The target is the minor capsid protein from Ruminococcus sp., possibly a single domain of it: MAGVTITLNMAAVKERLQEAAQRAVADTAMAALKDCNYYCKQDQGQLIASSQIHSEPEKGILRWKTPYARRQYYLDAARKKPNPNARKMWAHHAASVHGAEWLLRMQTAFTKYAKER

The starting binder is a nanobody, numbered sequentially along its chain rather than by an antibody scheme: QVQLVESGGGSVQAGGSLRLSCAASGSTSSNTFMAWFRQAPGKGREGVAVINRSIYYADAVKGRFTISQDNAKNTLYLQMNSLKPEDTAMYYCAAQDIKIDTDDMTMRFGPFYWGQGTQVTVSS

Computed backbone of the complex, before any changes:
Amino acid sequence: MAGVTITLNMAAVKERLQEAAQRAVADTAMAALKDCNYYCKQDQGQLIASSQIHSEPEKGILRWKTPYARRQYYLDAARKKPNPNARKMWAHHAASVHGAEWLLRMQTAFTKYAKER
Amino acid sequence: QVQLVESGGGSVQAGGSLRLSCAASGSTSSNTFMAWFRQAPGKGREGVAVINRSIYYADAVKGRFTISQDNAKNTLYLQMNSLKPEDTAMYYCAAQDIKIDTDDMTMRFGPFYWGQGTQVTVSS
């Protein structure tokens, strides 16, 4: 009459924690997208718009998808049109400045979602 | 898959020093954010220090704690000097892999990893 209960309890705990983690990642990815786009070149707005269309926050994936995104990533921001904060390597810069906030946000969101239901 | 194991905790009198270590095993990279968090009894978990290319400290520990890492050994350190009773907490190592692939201009958040913690107790 021994040993079966542990496996079932661990499986249910794993599923709840995995769901909480996925939701915490989505929340953090959406915040990180905003932080990255704060530094993203806004010329005609195509880079930022592509990131809103092609990102998959529920998977923790941010994506800038235009024909010249990689080239624009490494070029100096020669024009300070509507975004004076625009710079090359905007995702690396955002991670350098905001990475601690993202880690804290993710832990806080995970704790919140792990307690629901 | 990353596993984190903390060590170096213990009991010390106020004003003393401790050095925490966190051994990381599995796949880590130079773009992995490593951090120390702590949790005092009955309180929420709070960030202490974060390291990647730059370093962040919580205000309560600035000037007293130093975060560092040895990439060759995949080890994160927290040197804690001038310890106070309010530093008493379970200290956790954490890691988040944030990978930027510039070939397709994608940033990916990897899994968030925690260690099991190491206790630090500071008596007056």

All structures and changes in binding described here come from computer prediction, and none was measured at the bench.

What is the impact of mutating binder valine 50 to methionine and threonine 106 to valine? Predicted binding strength is about the same, so the starting design remains the incumbent, the best so far. In CDR2, Met50 keeps valine's contact with target Ala100 but trades Leu103 for Gly99 on the same helical face. In CDR3, Val106 rests against target Arg63, which threonine only grazed, while binder Thr102 loses its backbone hydrogen bond to target Arg70.

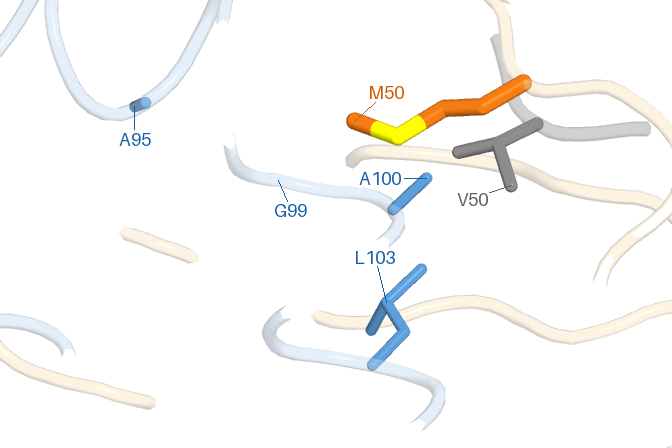
Valine 50 to methionine is shown near target Gly99, Ala100 and Leu103, with the old side chain gray, the new one orange and the target blue. Dashes in these pictures mark polar contacts in a single prediction; only those that persist from model to model count as bonds in the text.

Does changing phenylalanine 33 to leucine and tyrosine 56 to aspartate give a stronger binder, a weaker one or no change? No real change is predicted, and the incumbent stays. In CDR1, Leu33 lies against target Gly99 and Leu103, where phenylalanine covered Ala95 and Gly99, so the patch keeps a hydrophobic partner. In CDR2, Asp56 gives up tyrosine's contact with target Ala100, suggesting that this ring is dispensable.

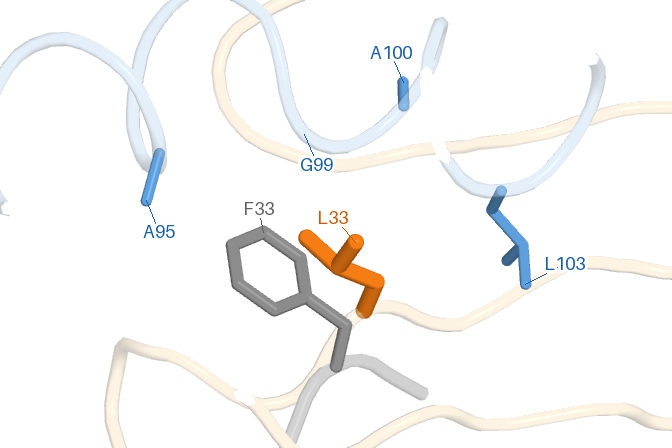
Phenylalanine 33 to leucine is shown with target Ala95, Gly99, Ala100 and Leu103.

If we swap threonine 102 to methionine and methionine 107 to alanine, does the binder hold on any differently? Yes, its predicted hold is far weaker, and the incumbent stands. The variant cannot be placed reliably, so only the old CDR3 contacts offer clues. Thr102 lay against target Tyr73 and Tyr74, and Met107 reached among target Cys36, Leu62, Ala91 and Trp102. Alanine would probably leave that hydrophobic pocket empty, though either mutation could contribute.

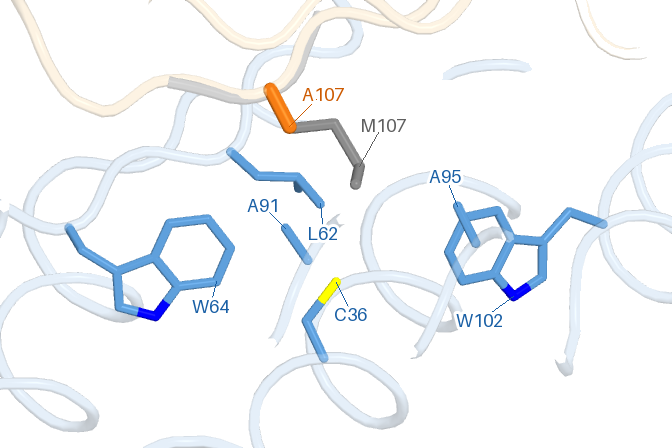
Methionine 107 to alanine is shown with target Cys36, Leu62, Ala91 and Trp102.

What does mutating threonine 106 to valine and phenylalanine 109 to arginine do to binding? It weakens predicted binding, so neither is kept. Val106 again meets target Arg63, as it did in a neutral variant, which casts suspicion on Arg109. This CDR3 residue preserves the backbone hydrogen bond to target Gly60, but reaches to Val25 and abandons the ring's packing against Thr28, Ala29, Ala32, Gly60 and Trp102. A charged chain seems a poor substitute in such a nonpolar site.

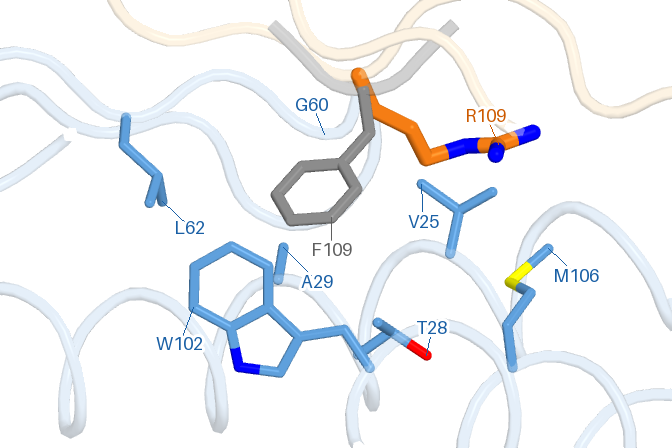
Phenylalanine 109 to arginine is shown with target Val25, Thr28, Ala29, Gly60 and Trp102.

Is the variant with phenylalanine 33 to arginine and isoleucine 100 to glutamate worth synthesizing for tighter binding? No, it is expected to bind far worse than the incumbent, and its position on the target is uncertain. Phe33 covered target Ala95 and Gly99, while Ile100, in CDR3, sat against target Ala91 and His92. Both mutations put charge where hydrophobic side chains lay, and shedding the water around those charges may be costly.

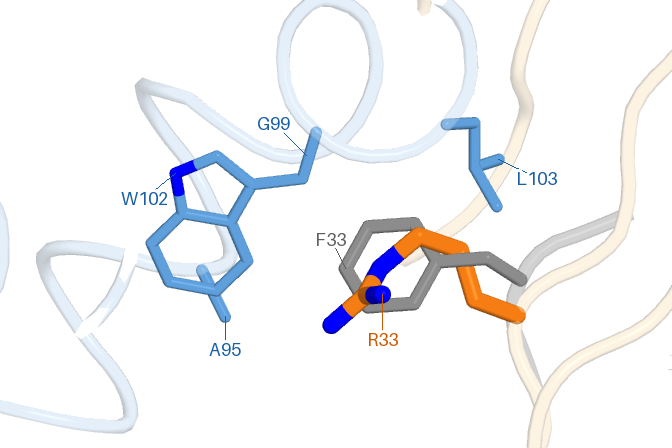
Phenylalanine 33 to arginine is shown with target Ala95, Gly99, Trp102 and Leu103.

How do aspartate 104 to glutamate and phenylalanine 112 to isoleucine, both in CDR3, affect binding strength? The predicted strength is essentially unaffected, and the incumbent remains. Glu104, like aspartate, only brushes target Arg63 and Trp64. Ile112 takes over the ring's contacts with target Leu103 and Met106, so this spot appears to accept an aliphatic side chain as well as an aromatic one.

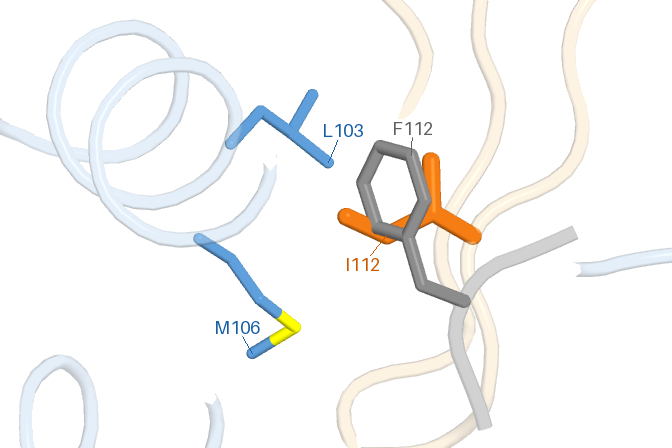
Phenylalanine 112 to isoleucine is shown with target Leu103 and Met106.

Where does the variant with tyrosine 56 to serine and isoleucine 100 to threonine belong: stronger, weaker or unchanged? It is predicted to be weaker and is set aside, with no dependable model of its contacts. Losing Tyr56 from target Ala100 was tolerated earlier, making Thr100 the likelier cause. Threonine is branched like isoleucine, but offers target Ala91 and His92 less hydrophobic surface.

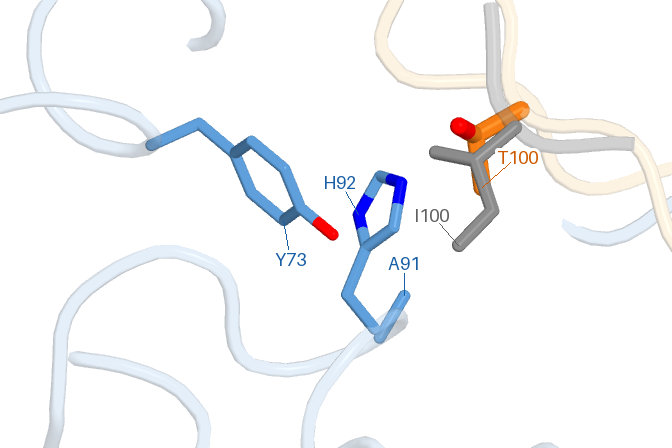
Isoleucine 100 to threonine is shown with target Tyr73, Ala91 and His92.

With serine 54 to aspartate and isoleucine 100 to glutamine swapped in, does the grip change? Yes, the modelled grip loosens, and the incumbent stays. In CDR2, Asp54 still touches target Ser96 but lacks serine's hydrogen bond to its backbone. Gln100 leaves target Ala91 and His92 to hydrogen bond with Tyr74, while binder Thr102 loses its own bond to that tyrosine. The new polar contact apparently fails to repay these losses.

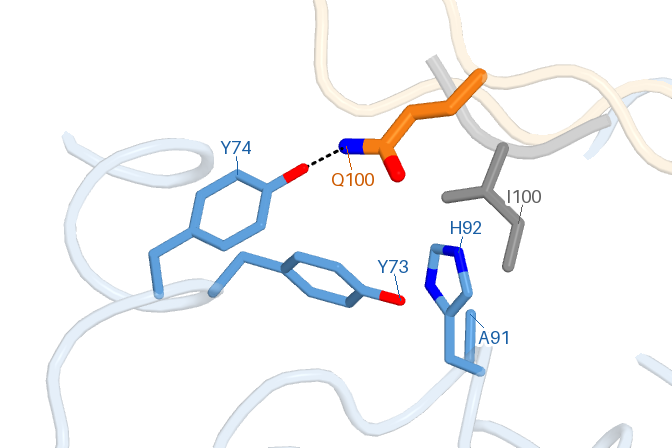
Isoleucine 100 to glutamine is shown with target Tyr73, Tyr74, Ala91 and His92.

What happens to binding when aspartate 103 goes to threonine and threonine 106 to serine? Nothing notable: predicted binding holds steady, and the incumbent is retained. In CDR3, Thr103 cannot make aspartate's salt bridge with target Arg70, while Ser106 makes closer contact with target Arg63. Binder Trp114, in the framework, gains a hydrogen bond to target Gln107. Either the salt bridge matters little or the gains offset it.

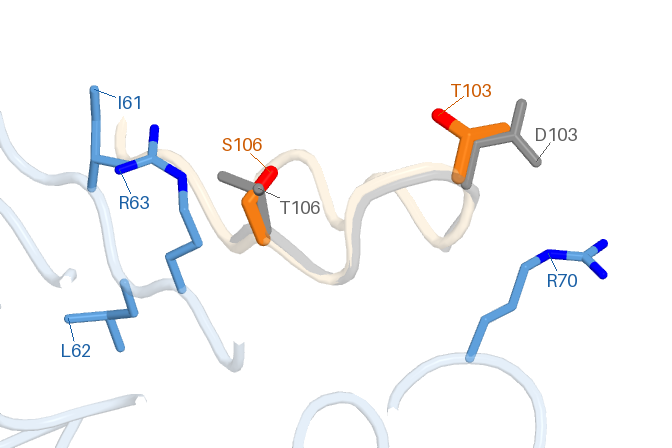
Threonine 106 to serine and aspartate 103 to threonine are shown with target Ile61, Leu62, Arg63 and Arg70.

Would a variant with threonine 102 to valine and methionine 107 to leucine be worth making? Yes, probably: it is predicted to bind better and becomes the incumbent, carrying both mutations forward. Val102 still lies against target Tyr73 and Tyr74, without the old hydrogen bonds to Tyr74 and Arg70. Leu107 keeps the backbone bond to target Leu62 and packs against Leu62 and Trp102, but no longer reaches Cys36 or Ala91. Compact hydrophobic side chains may suit both sites, although the contacts alone do not explain the gain.

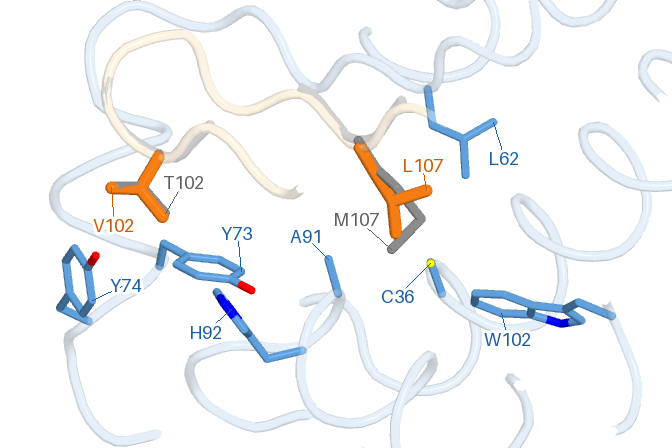
Methionine 107 to leucine and threonine 102 to valine are shown with target Leu62, Tyr73, Tyr74 and Trp102.

What is the effect on binding strength of phenylalanine 33 to threonine with isoleucine 100 to threonine? Predicted strength falls sharply, so both are dropped. Thr33 hardly reaches the target helix, where the incumbent's ring covers Gly99 and Ala100. Thr100 hydrogen bonds to target His92 but lets go of Ala91. Short polar side chains probably leave both surfaces poorly covered.

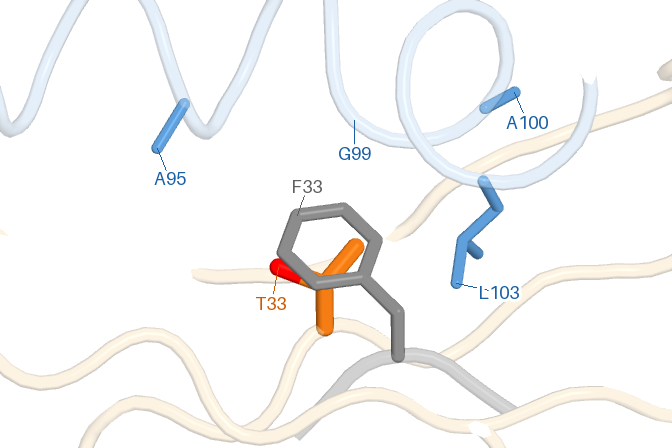
Phenylalanine 33 to threonine is shown with target Ala95, Gly99, Ala100 and Leu103.

Is the binder stronger, weaker or the same with arginine 53 to leucine and phenylalanine 109 to alanine? It is computed to be much weaker, with no trustworthy binding arrangement, and the incumbent stands. Arg53, in CDR2, only skimmed target Ser96, whereas Phe109 nestled among target Thr28, Ala29, Ala32, Gly60, Trp102 and Met106. Removing that ring is the more plausible cause, since a methyl group cannot span the site.

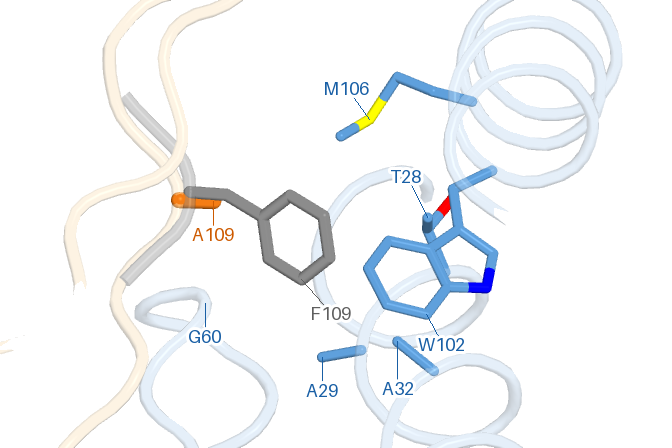
Phenylalanine 109 to alanine is shown with target Thr28, Ala32, Gly60, Trp102 and Met106.

If we introduce serine 54 to valine and isoleucine 100 to proline, does the hold on the target change? Yes, the variant is predicted to hold far less well and is discarded. Its contacts cannot be modelled with confidence. Valine has no hydroxyl for serine's bond to the backbone of target Ser96. Proline may both distort CDR3 and forfeit isoleucine's packing against target Ala91 and His92.

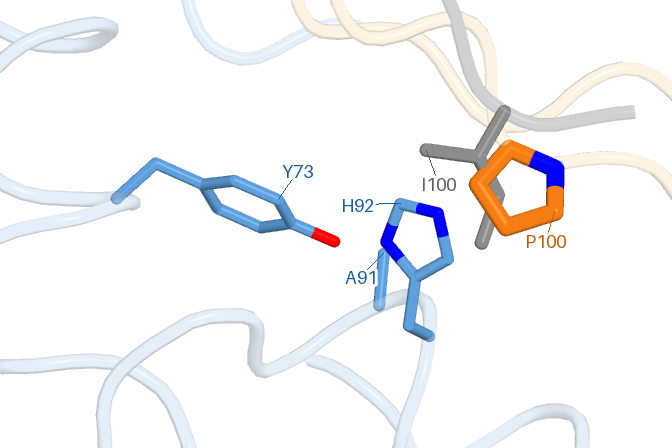
Isoleucine 100 to proline is shown with target Tyr73, Ala91 and His92.

What do binder threonine 28 to isoleucine and tyrosine 56 to alanine do to binding? They greatly strengthen predicted binding, and both pass into the new incumbent. Position 28, in CDR1, has no lasting target contact before or after. Ala56 retains tyrosine's contacts with target Ala100 and Leu104 and adds Glu101, while binder Arg45 gains a backbone hydrogen bond to target Thr111. A small nonpolar residue may let CDR2 settle against the helix, but these modest shifts do not fully explain the gain or show which mutation supplies it.

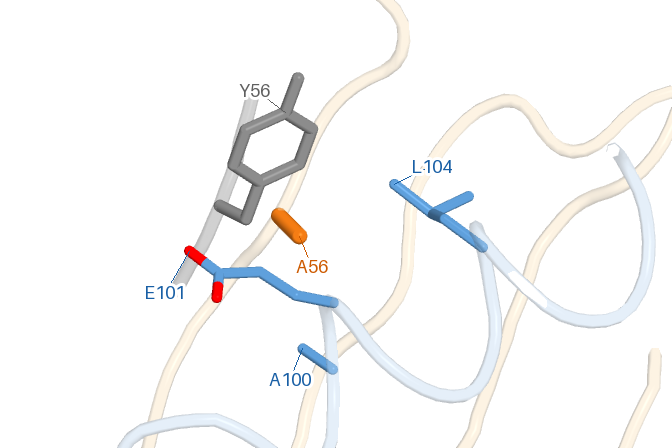
Tyrosine 56 to alanine is shown with target Ala100, Glu101 and Leu104.

If tighter binding is the goal, should we synthesize the variant with phenylalanine 33 to tyrosine and isoleucine 100 to methionine? Yes, it is expected to bind better, and it becomes the incumbent with both mutations. Tyr33 keeps the ring against target Gly99 and Ala100, gives up Leu103 and adds a hydrogen bond to the backbone of Ala95. Met100 retains target Ala91 and His92 and extends to Trp64 and Tyr73. Each preserves hydrophobic bulk while reaching something new, so either or both could help.

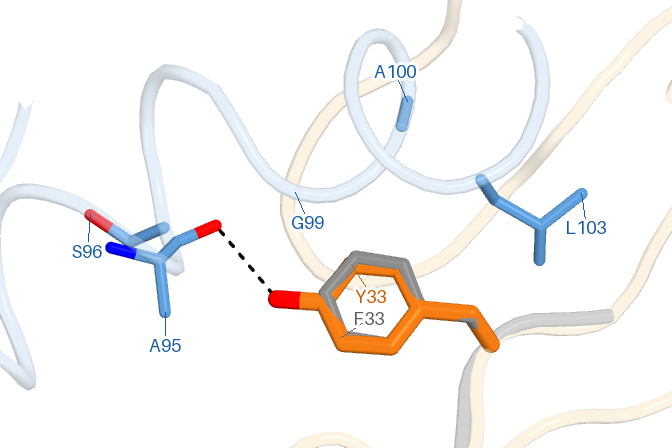
Phenylalanine 33 to tyrosine is shown with target Ala95, Gly99, Ala100 and Leu103.

How does binding strength respond to glutamine 96 to glutamate and isoleucine 98 to glutamate? It drops steeply in the prediction, with no convincing fit to the target, and the incumbent stays. Within CDR3, Gln96 lay at the fringe of target Leu103 and Met106, and Ile98 pressed against target Gly99 and Trp102. That nonpolar face probably offers the carboxylates nothing to pair with.

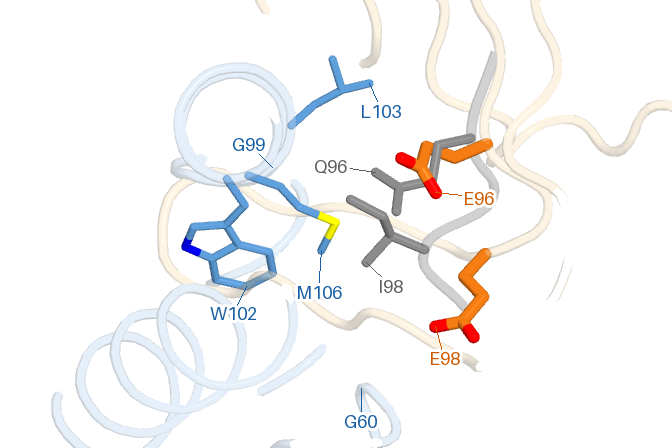
Glutamine 96 to glutamate and isoleucine 98 to glutamate are overlaid on the incumbent's pose beside target Gly99, Trp102, Leu103 and Met106.

Do leucine 107 to isoleucine and phenylalanine 109 to methionine make a stronger, weaker or unchanged binder? They make a far weaker one by prediction, so neither is kept. The backbone bonds to target Leu62 and Gly60 survive. However, Ile107 leaves target Trp102 for Trp64 and Ala91, and Met109 gains target Ala29 but loses Thr28 and Met106. Both side chains remain hydrophobic, which suggests that shape matters too.

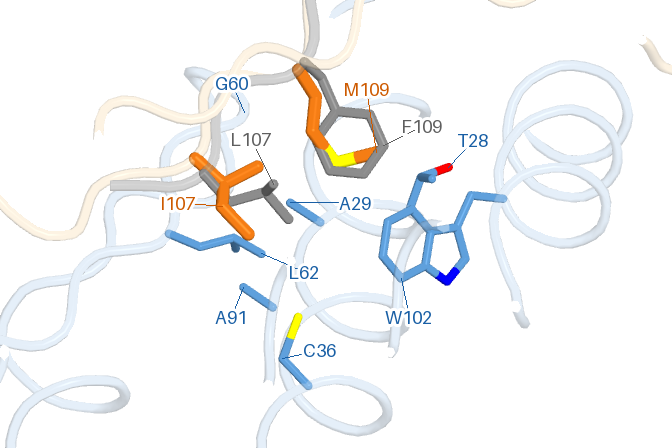
Phenylalanine 109 to methionine and leucine 107 to isoleucine are shown with target Thr28, Gly60, Leu62, Ala91 and Trp102.

If we swap methionine 100 to isoleucine and methionine 105 to glycine, does the binder hold on differently? Yes, it loses much of its predicted hold, and the incumbent stands. Ile100 retreats to target Ala91 and His92. In CDR3, Gly105 loses methionine's backbone bond to target Trp64 and its packing against Trp64, Ala69, Arg70, Tyr73 and Trp90. Earlier incumbents tolerated Ile100, so glycine may do most of the harm by emptying this site and loosening the loop.

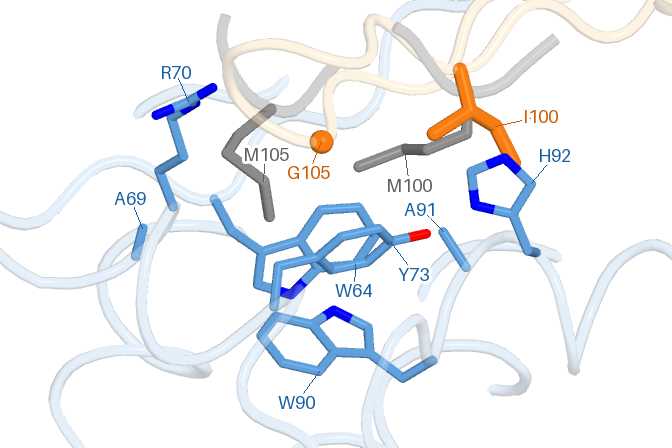
Methionine 105 to glycine and methionine 100 to isoleucine are shown with target Trp64, Tyr73, Trp90, Ala91 and His92.

The best design overall carries binder Ile28, Tyr33, Ala56, Met100, Val102 and Leu107. It has a confidently modelled interface and is predicted to bind far better than the start: QVQLVESGGGSVQAGGSLRLSCAASGSISSNTYMAWFRQAPGKGREGVAVINRSIAYADAVKGRFTISQDNAKNTLYLQMNSLKPEDTAMYYCAAQDIKMDVDDMTLRFGPFYWGQGTQVTVSS

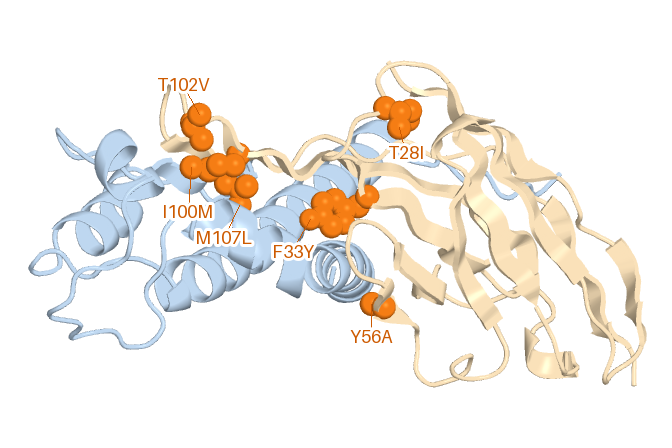
The final complex is shown with the target pale blue, the binder pale orange and the side chains that differ from the start as orange spheres.

For this target, the predictions favor a CDR3 that runs along the exposed strand, with backbone hydrogen bonds from binder residues 105, 107 and 109 to target Trp64, Leu62 and Gly60. The preferred side chains there are hydrophobic and particular in shape: methionine at 105, leucine at 107 and phenylalanine at 109. Binder Met100 and Val102 suit the neighboring aromatic patch around target Tyr73.

Along the helical face from target Ala95 to Gln107, the predictions favor a sizeable ring at binder position 33, preferably tyrosine, hydrophobic residues at 50, 98 and 112, and a serine at 54 that can bond to the target backbone. Alanine at 56 is favored in company with isoleucine at 28, while positions 103, 104 and 106 appear forgiving.

The changes to avoid are charge at binder positions 33, 96, 98, 100 or 109, threonine at 33, polar residues or proline at 100, and truncation at 105, 107 or 109. Because mutations always came in pairs, these preferences for individual positions remain inferences.